# Mutating a nanobody against a DinB family protein

The target was a DinB family protein from Gammaproteobacteria. The site was a mostly helical surface, with a few loop residues alongside, where hydrophobic side chains lay among charged and polar ones.

Target sequence: MTDAVEAVIRGNLEAIDQCSAVLRCVSAEQYCAVSSPIISSSMGAHFRHILDIYRSIMLAFSLDLDESVLIDYDKRRRGAACETEQAVAKSEFVALRCWIQSVSDNLLTKTVRVKTEVTLEETEHVRLDSNLLRELTFASSHAVHHLAIISILARLQNICVDTNLGVAPATASYLRSADAS

Starting nanobody (VHH): EVQLQASGGGLVQAGGSLRLSCAASGRTSLINAMAWFRQAPGKEREFVTAIRLDVGYTSYTDSVKGRFTISRDNAKNTVYLEMNSLKPEDTAVYYCATGLFFGDDGEDVEKGVKYWGQGTQVTVSS

Modelled complex:
């Protein structure tokens, strides 16, 4: 495993572990609570968003690999239990962690195509060339985005969370450099 | 790889009961759920029920709710399907399936299947 591959895998495991840590600290009521008008969505909704991106990647690699791999980020889960059932979300993050640790080096550089919606005013989908390693980098960045929102929801509910929850890798590096000087 | 062994099918009169079992062997760390699908003659395979192995969360297709119950024995890596109040329209080959499931409806469950069992015949006579 190359240094870059190892680092991307580690970044994804860090993000997943932050998700699991929050899920251990919140009650079922806190998981579903909405802090309107500040944020109109629950923690559960944000965890589902994180899981949906990873799920799109995992499902693309569970099909016949002799065909072109397509990752469809626009496919939404209808009625997903992970949004309302904290235990289901915990289960999915455990499975995701196992999958991330099991991904082989030859799959990580495999070329893929990505389907995603790119405009706000109209429905416009694009298909882009990519590879699994690049898409896992996107997935962990996307997870950090939602973890930042989750951290706000946690603080609004007086839940004690790690100060690094949802902090981007570059920001964390800056803070470490500032402390050392 | 995971291997699935399904058993317990047979012939039963309408209103009767059957219990199916499905045992998983091999690298069970690669799975988080087990499911039952069925295929009646001349029809597409359809989702029946699934269970999340670590948390016990279950889902059922509407036509079997209240009649079928899925359960697990994680020590044996086995799931069971208790089928009660059986109807002739329940006649099908029943397949157990497993994989990494990130959904609860039949379409999402089927997309996450990595391993299929060989199936067991259930026949409900009127």

Residues are numbered sequentially along each chain, not by an antibody scheme. All structures and binding effects were computed rather than measured, so experiments might tell a different story.

In the starting model, CDR2 lay against target Ala81, Glu85, Ala87, Val88, Ser91 and Glu92, while Asn32 of CDR1 touched target Ala95. CDR3 covered a patch that included target Arg55, Met58, Leu59, Leu96 and Trp99. Each step made one mutation in the reference, meaning the best design up to that point, and was judged against it.

## Step 1: Phe102Gln

Binder Phe102, in CDR3, rested against target Arg55, Met58, Glu92 and Leu96. When it was changed to glutamine, predicted affinity fell, and the starting design remained the reference.

The variant could not be placed on the target with confidence, so there were no new contacts to read. A polar amide was probably a poor substitute for the ring beside the target's methionine and leucine.

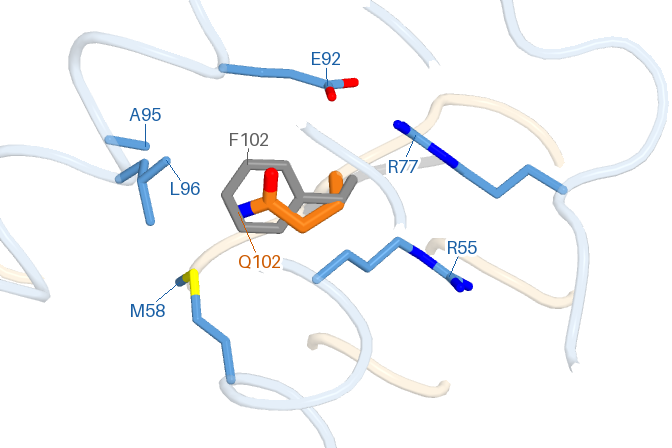
Phe102Gln laid onto the earlier pose, with the old side chain in gray, the new one in orange, and target Arg55, Met58, Arg77, Glu92, Ala95 and Leu96 in blue. Throughout, dashed lines are the polar contacts of just the one model drawn; the description keeps to bonds found in a majority of the models.

## Step 2: Glu107Thr

Glu107 of CDR3, which only grazed target Lys75, was replaced with threonine. Computed binding went up, and the mutation was carried forward.

Thr107 made no stable contact with the target, and the one new feature elsewhere, binder Asp104 lying near the similarly charged target Glu92, looked unfavorable. The contacts did not explain the gain.

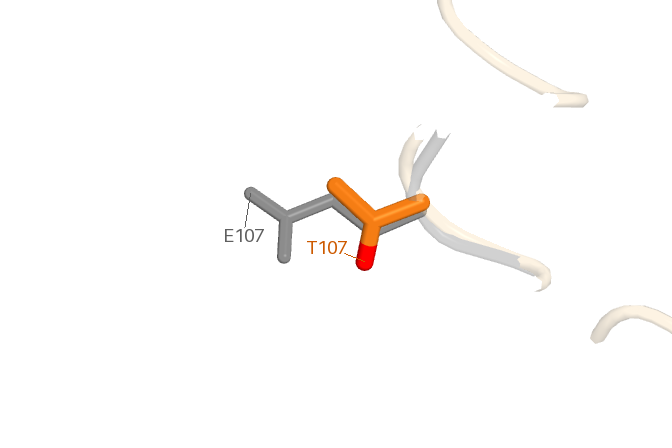
Glu107Thr, with the old binder laid onto the new pose and no target residue near enough to draw.

## Step 3: Phe102Glu

In the new reference, binder Phe102 touched target Leu51 as well as Arg55, Met58, Glu92 and Leu96. Substituting glutamate was predicted to be very harmful, and the phenylalanine stayed.

No reliable pose emerged. Although target Arg55 offered a possible charge partner, a carboxylate here would presumably have had to shed water among hydrophobic side chains while sitting close to target Glu92.

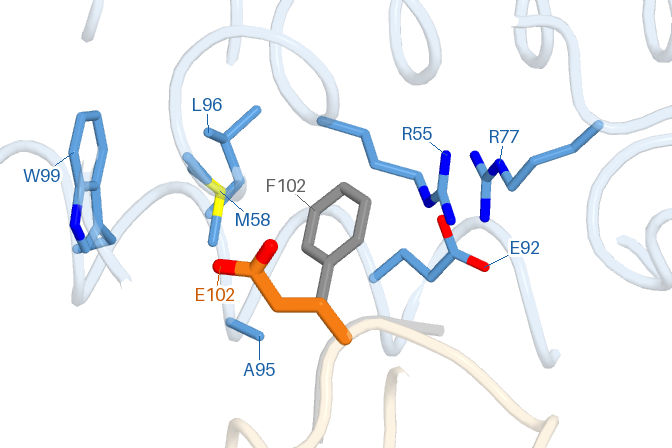
Phe102Glu laid onto the earlier pose, among target residues including Arg55, Met58, Glu92 and Leu96.

## Step 4: Gly112Phe

Gly112, late in CDR3, had no lasting contact with the target and was mutated to phenylalanine. Predicted affinity rose, and Phe112 joined Thr107 in the reference.

The new ring lay against target Arg55, Met58 and Leu59, and binder Phe102 gained a backbone hydrogen bond to target Arg77. The likely benefit was that the ring covered nonpolar helix surface that glycine could not reach. Arginine can also suit an aromatic neighbor, through its aliphatic stem and flat guanidinium group.

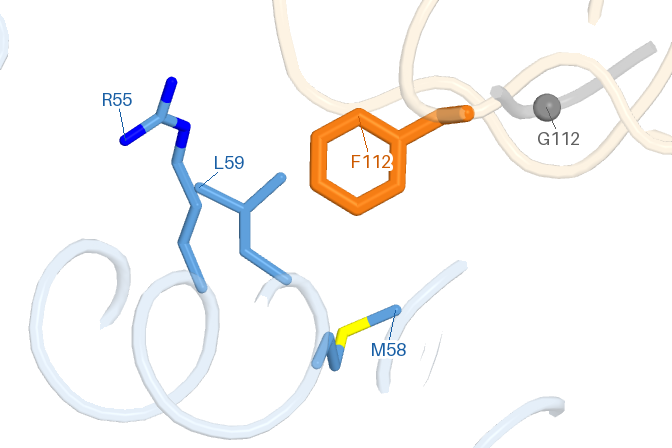
Gly112Phe beside target Arg55, Met58 and Leu59.

## Step 5: Arg52Asp

Arg52 of CDR2 formed a salt bridge with target Glu92, and both leaned on and hydrogen-bonded to target Ser91. With aspartate in its place, computed binding went down, so the reference was unchanged.

Asp52 kept the contacts with target Ser91 but lost the salt bridge. Nearby, binder Asp54, Val55 and Tyr57 lost interactions with target Ser91, Ala87 and Glu85, respectively. Gains elsewhere, including a backbone hydrogen bond from binder Gly103 to target Glu92, did not compensate. Reversing the charge opposite a glutamate probably loosened the seating of CDR2.

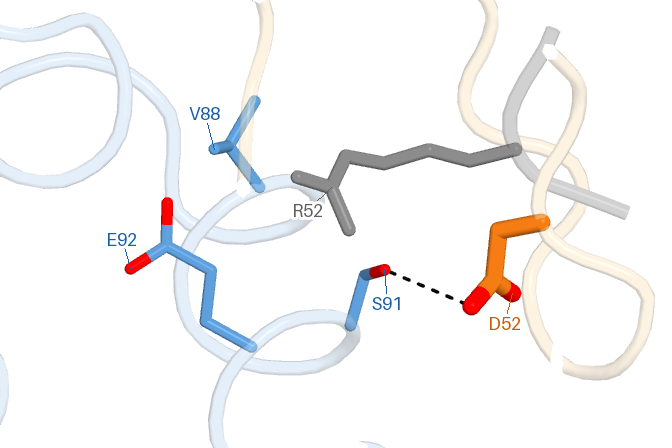
Arg52Asp with target Val88, Ser91 and Glu92.

## Step 6: Asp108Trp

Tryptophan replaced Asp108, the CDR3 residue that made a salt bridge with target Arg55. Predicted affinity fell sharply, and the mutation was dropped.

The variant had no dependable binding geometry. Loss of the charge pair was a plausible cause, though the bulk of the indole could also have contributed, and this one substitution could not separate the two.

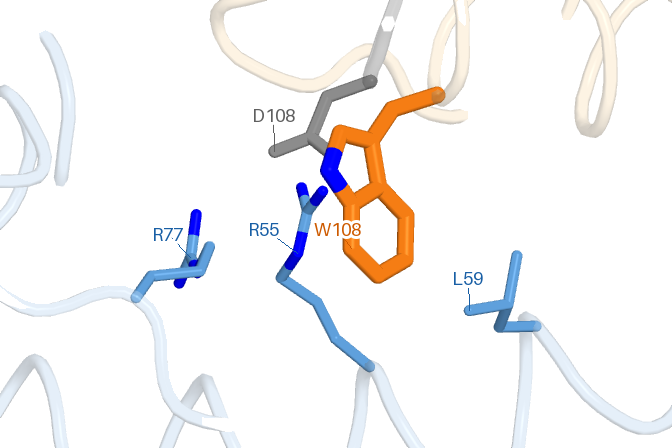
Asp108Trp with target Arg55, Leu59 and Arg77.

## Step 7: Phe102Leu

Binder Phe102 now sat against target Leu51, Arg55, Met58, Glu92 and Leu96, with a backbone hydrogen bond to target Arg77. It was changed to leucine. Computed binding went up by a large margin, and this variant became the reference.

Leu102 kept the packing against target Arg55, Met58, Glu92 and Leu96, exchanged Leu51 for Ala95, and made its backbone hydrogen bond to Arg55 instead. Binder Leu100 regained contact with target Trp99, while binder Lys111 came near the like charge of target Lys75. Unlike glutamine and glutamate, leucine preserved the hydrophobic character, and its smaller, branched shape may have let the loop settle better against the helices.

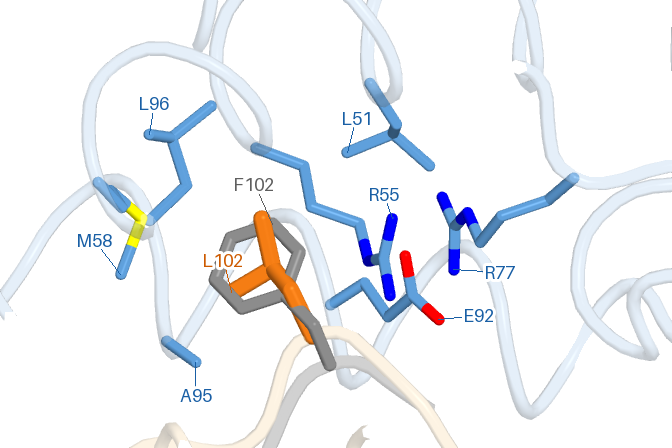
Phe102Leu among target Leu51, Arg55, Met58, Arg77, Glu92, Ala95 and Leu96.

## Step 8: Leu30Ile

Leu30 of CDR1, which did not consistently touch the target, was swapped for isoleucine. The mutation was predicted to be harmless but brought no clear gain, so the reference kept leucine.

Ile30 was likewise uninvolved in the interface. A neutral result made sense for an exchange of isomers at a position with no partner on the target.

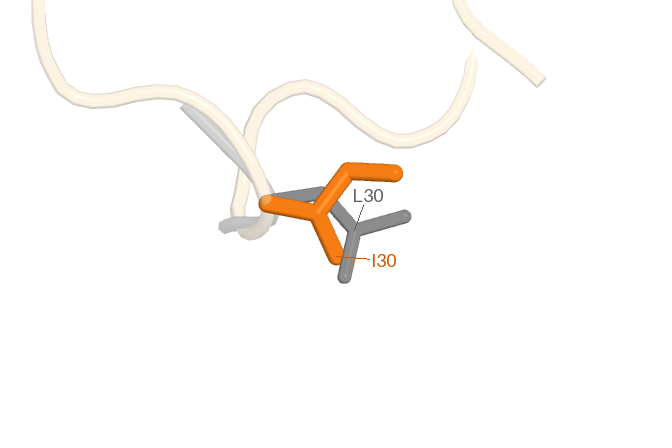
Leu30Ile, with no target residue close enough to show.

## Step 9: Arg52Ile

Binder Arg52, still engaging target Ser91 and paired with target Glu92, was mutated to isoleucine. Predicted affinity fell, and arginine was retained.

Ile52 touched target Val88 but could supply neither the hydrogen bond nor the salt bridge. Binder Asn32, Asp54 and Val55 also lost interactions with target Ser91. Taken with the aspartate result, this suggested that the position needed a long, positive side chain able to reach target Glu92.

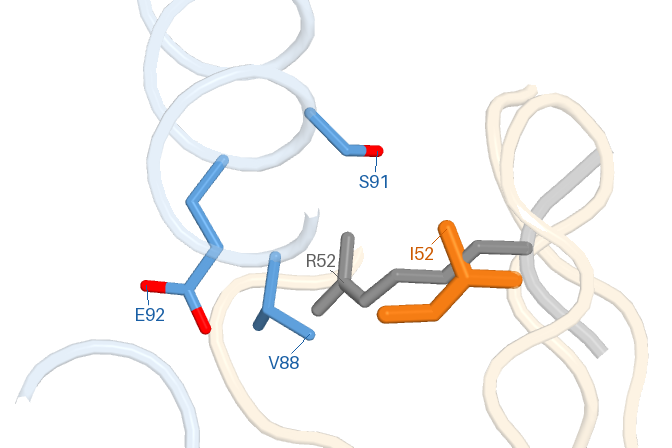
Arg52Ile beside target Val88, Ser91 and Glu92.

## Step 10: Phe101Val

Phe101 of CDR3 made only glancing contact with target Glu92 and Ala95. Changing it to valine sent computed binding steeply down, and the reference stood.

The complex could no longer be modelled with confidence. Such light contacts did not account for so large a loss. The ring may have supported the conformation of CDR3 from within the nanobody, a job that a short, beta-branched side chain might do poorly.

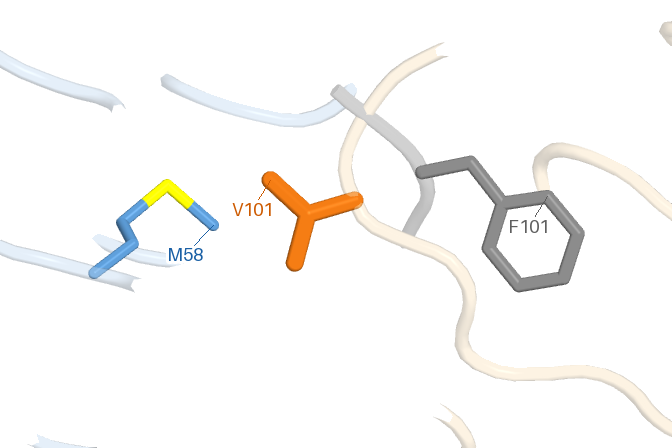
Phe101Val laid onto the earlier pose, with target Met58.

## Step 11: Gly106Ser

Serine was introduced at Gly106, a CDR3 position with no persistent target contact. This was predicted to be very harmful, and glycine was kept.

Ser106 found no partner either. Elsewhere, binder Asn32 lost its hydrogen bond to the backbone of target Ser91, binder Arg52 stopped packing against that serine, and binder Asp104 was no longer near target Glu92. The effect seemed indirect: glycine may have allowed a backbone turn that serine disfavored, altering how the nanobody sat.

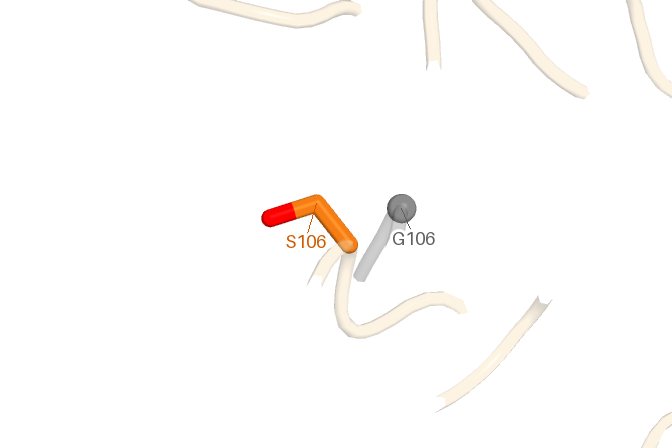
Gly106Ser, with no target residue within drawing range.

## Step 12: Leu102Arg

Binder Leu102, nestled among target Arg55, Met58, Glu92, Ala95 and Leu96, was replaced with arginine. Predicted affinity fell a long way, leaving the reference as it was.

No trustworthy pose was obtained. Arginine might in principle have paired with target Glu92, but it would also have brought a positive charge near target Arg55 and into nonpolar surroundings. With glutamate also disfavored, the site appeared to tolerate neither sign of charge.

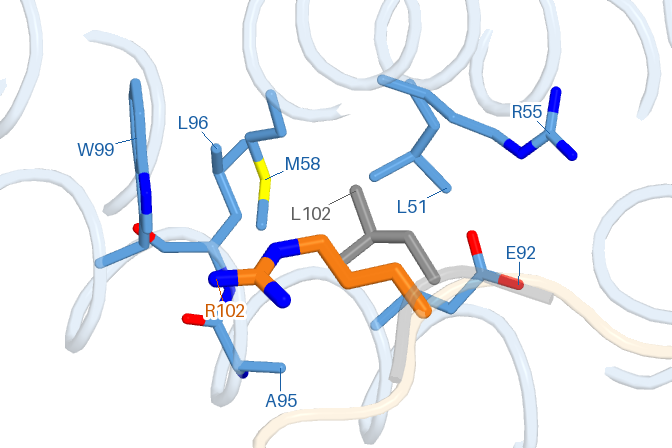
Leu102Arg laid onto the earlier pose, with target residues including Arg55, Met58, Glu92, Leu96 and Trp99.

## Step 13: Gly103Ile

Gly103 of CDR3, which just brushed target Arg77 and Glu92, became isoleucine. Computed binding went down markedly, and the mutation was not kept.

Ile103 rested against target Arg55, but its neighbor Leu102 lost both its backbone hydrogen bond to that arginine and its packing against target Ala95. The added bulk or stiffer backbone probably disturbed the leucine's fit, costing more than the new contact returned.

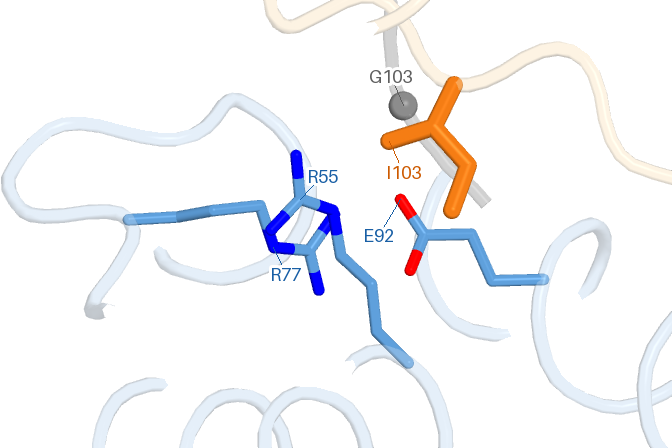
Gly103Ile with target Arg55, Arg77 and Glu92.

## Step 14: Tyr57Glu

Tyr57 of CDR2 lay across target Ala81 and Val88 and was changed to glutamate. The result was a large fall in predicted affinity, so tyrosine remained.

Glu57 still touched target Val88 but no longer Ala81. Binder Asn32 lost its hydrogen bonds to target Ser91, and binder Arg52 lost its packing there. A broad ring likely covered these small nonpolar residues better than a carboxylate could, and may have steadied the neighboring contacts too.

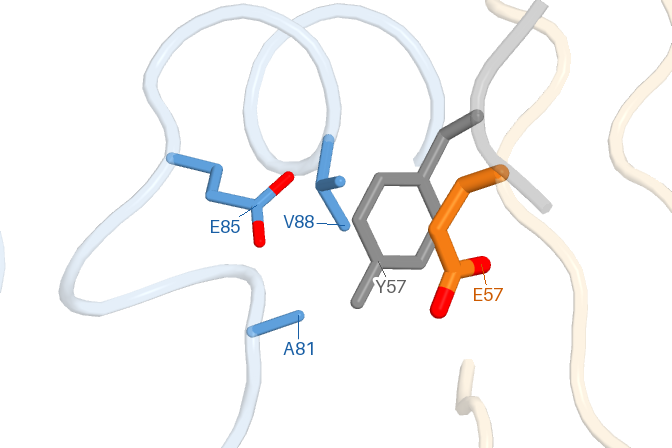
Tyr57Glu with target Ala81, Glu85 and Val88.

## Step 15: Leu102Gly

Binder Leu102 contacted target Arg55, Met58, Glu92, Ala95 and Leu96, and its backbone hydrogen-bonded to Arg55. Mutating it to glycine was predicted to be strongly harmful, and the reference kept leucine.

Gly102 only skimmed target Arg55, Met58, Arg77 and Glu92. Binder Phe112 also lost contact with target Arg55, and binder Asn32 lost a hydrogen bond to target Ser91. Avoiding charge was apparently not enough: the space seemed to need filling with a hydrophobic side chain.

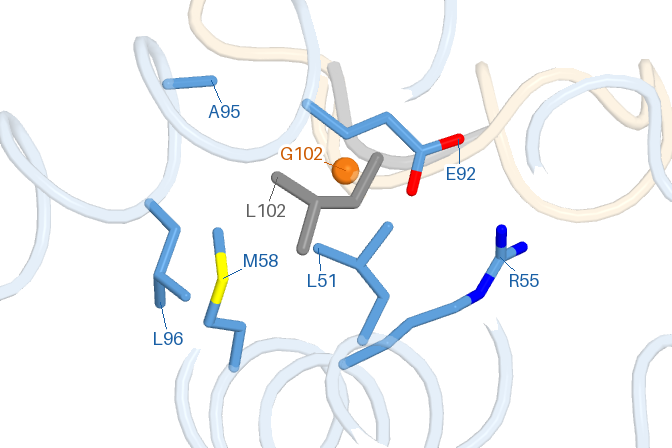
Leu102Gly among target Leu51, Arg55, Met58, Glu92, Ala95 and Leu96.

## The resulting design

The best design was the reference from step 7, carrying Phe102Leu, Glu107Thr and Gly112Phe, all in CDR3. Its predicted binding was far better than that of the start, and its interface was modelled with confidence.

Final sequence: EVQLQASGGGLVQAGGSLRLSCAASGRTSLINAMAWFRQAPGKEREFVTAIRLDVGYTSYTDSVKGRFTISRDNAKNTVYLEMNSLKPEDTAVYYCATGLFLGDDGTDVEKFVKYWGQGTQVTVSS

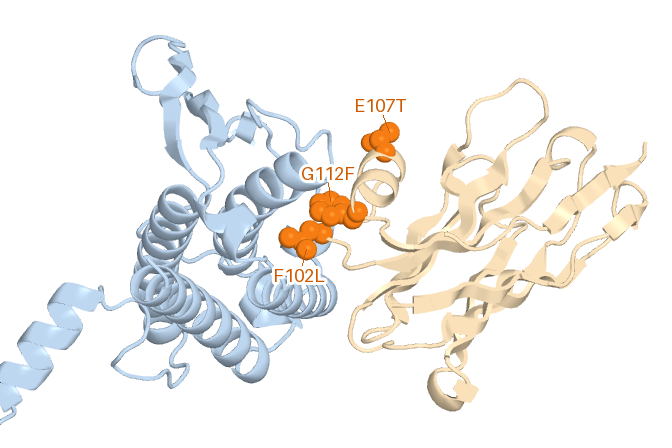
The whole final complex, with the target in pale blue, the binder in pale orange, and the side chains of Phe102Leu, Glu107Thr and Gly112Phe as orange spheres.

## What this target wants from a binder

The predictions favored hydrophobic CDR3 side chains around target Met58. At binder position 102, facing target Arg55, Met58, Ala95 and Leu96, leucine did best, ahead of phenylalanine. An aromatic ring at binder position 112 extended the coverage toward target Leu59. Around this core, they favored keeping the charge pairs of binder Arg52 with target Glu92 and binder Asp108 with target Arg55, along with binder Tyr57 over target Ala81 and Val88. Binder Asn32, Asp54, Val55, Leu100 and Lys111 also lined the interface, but were never varied.

The predictions argued against a polar, charged or absent side chain at binder position 102, against breaking either salt bridge, and against an acid at binder position 57. They also favored leaving binder Phe101, Gly103 and Gly106 alone, probably because these shaped the loop. Having little contact with the target did not make a position safe to mutate.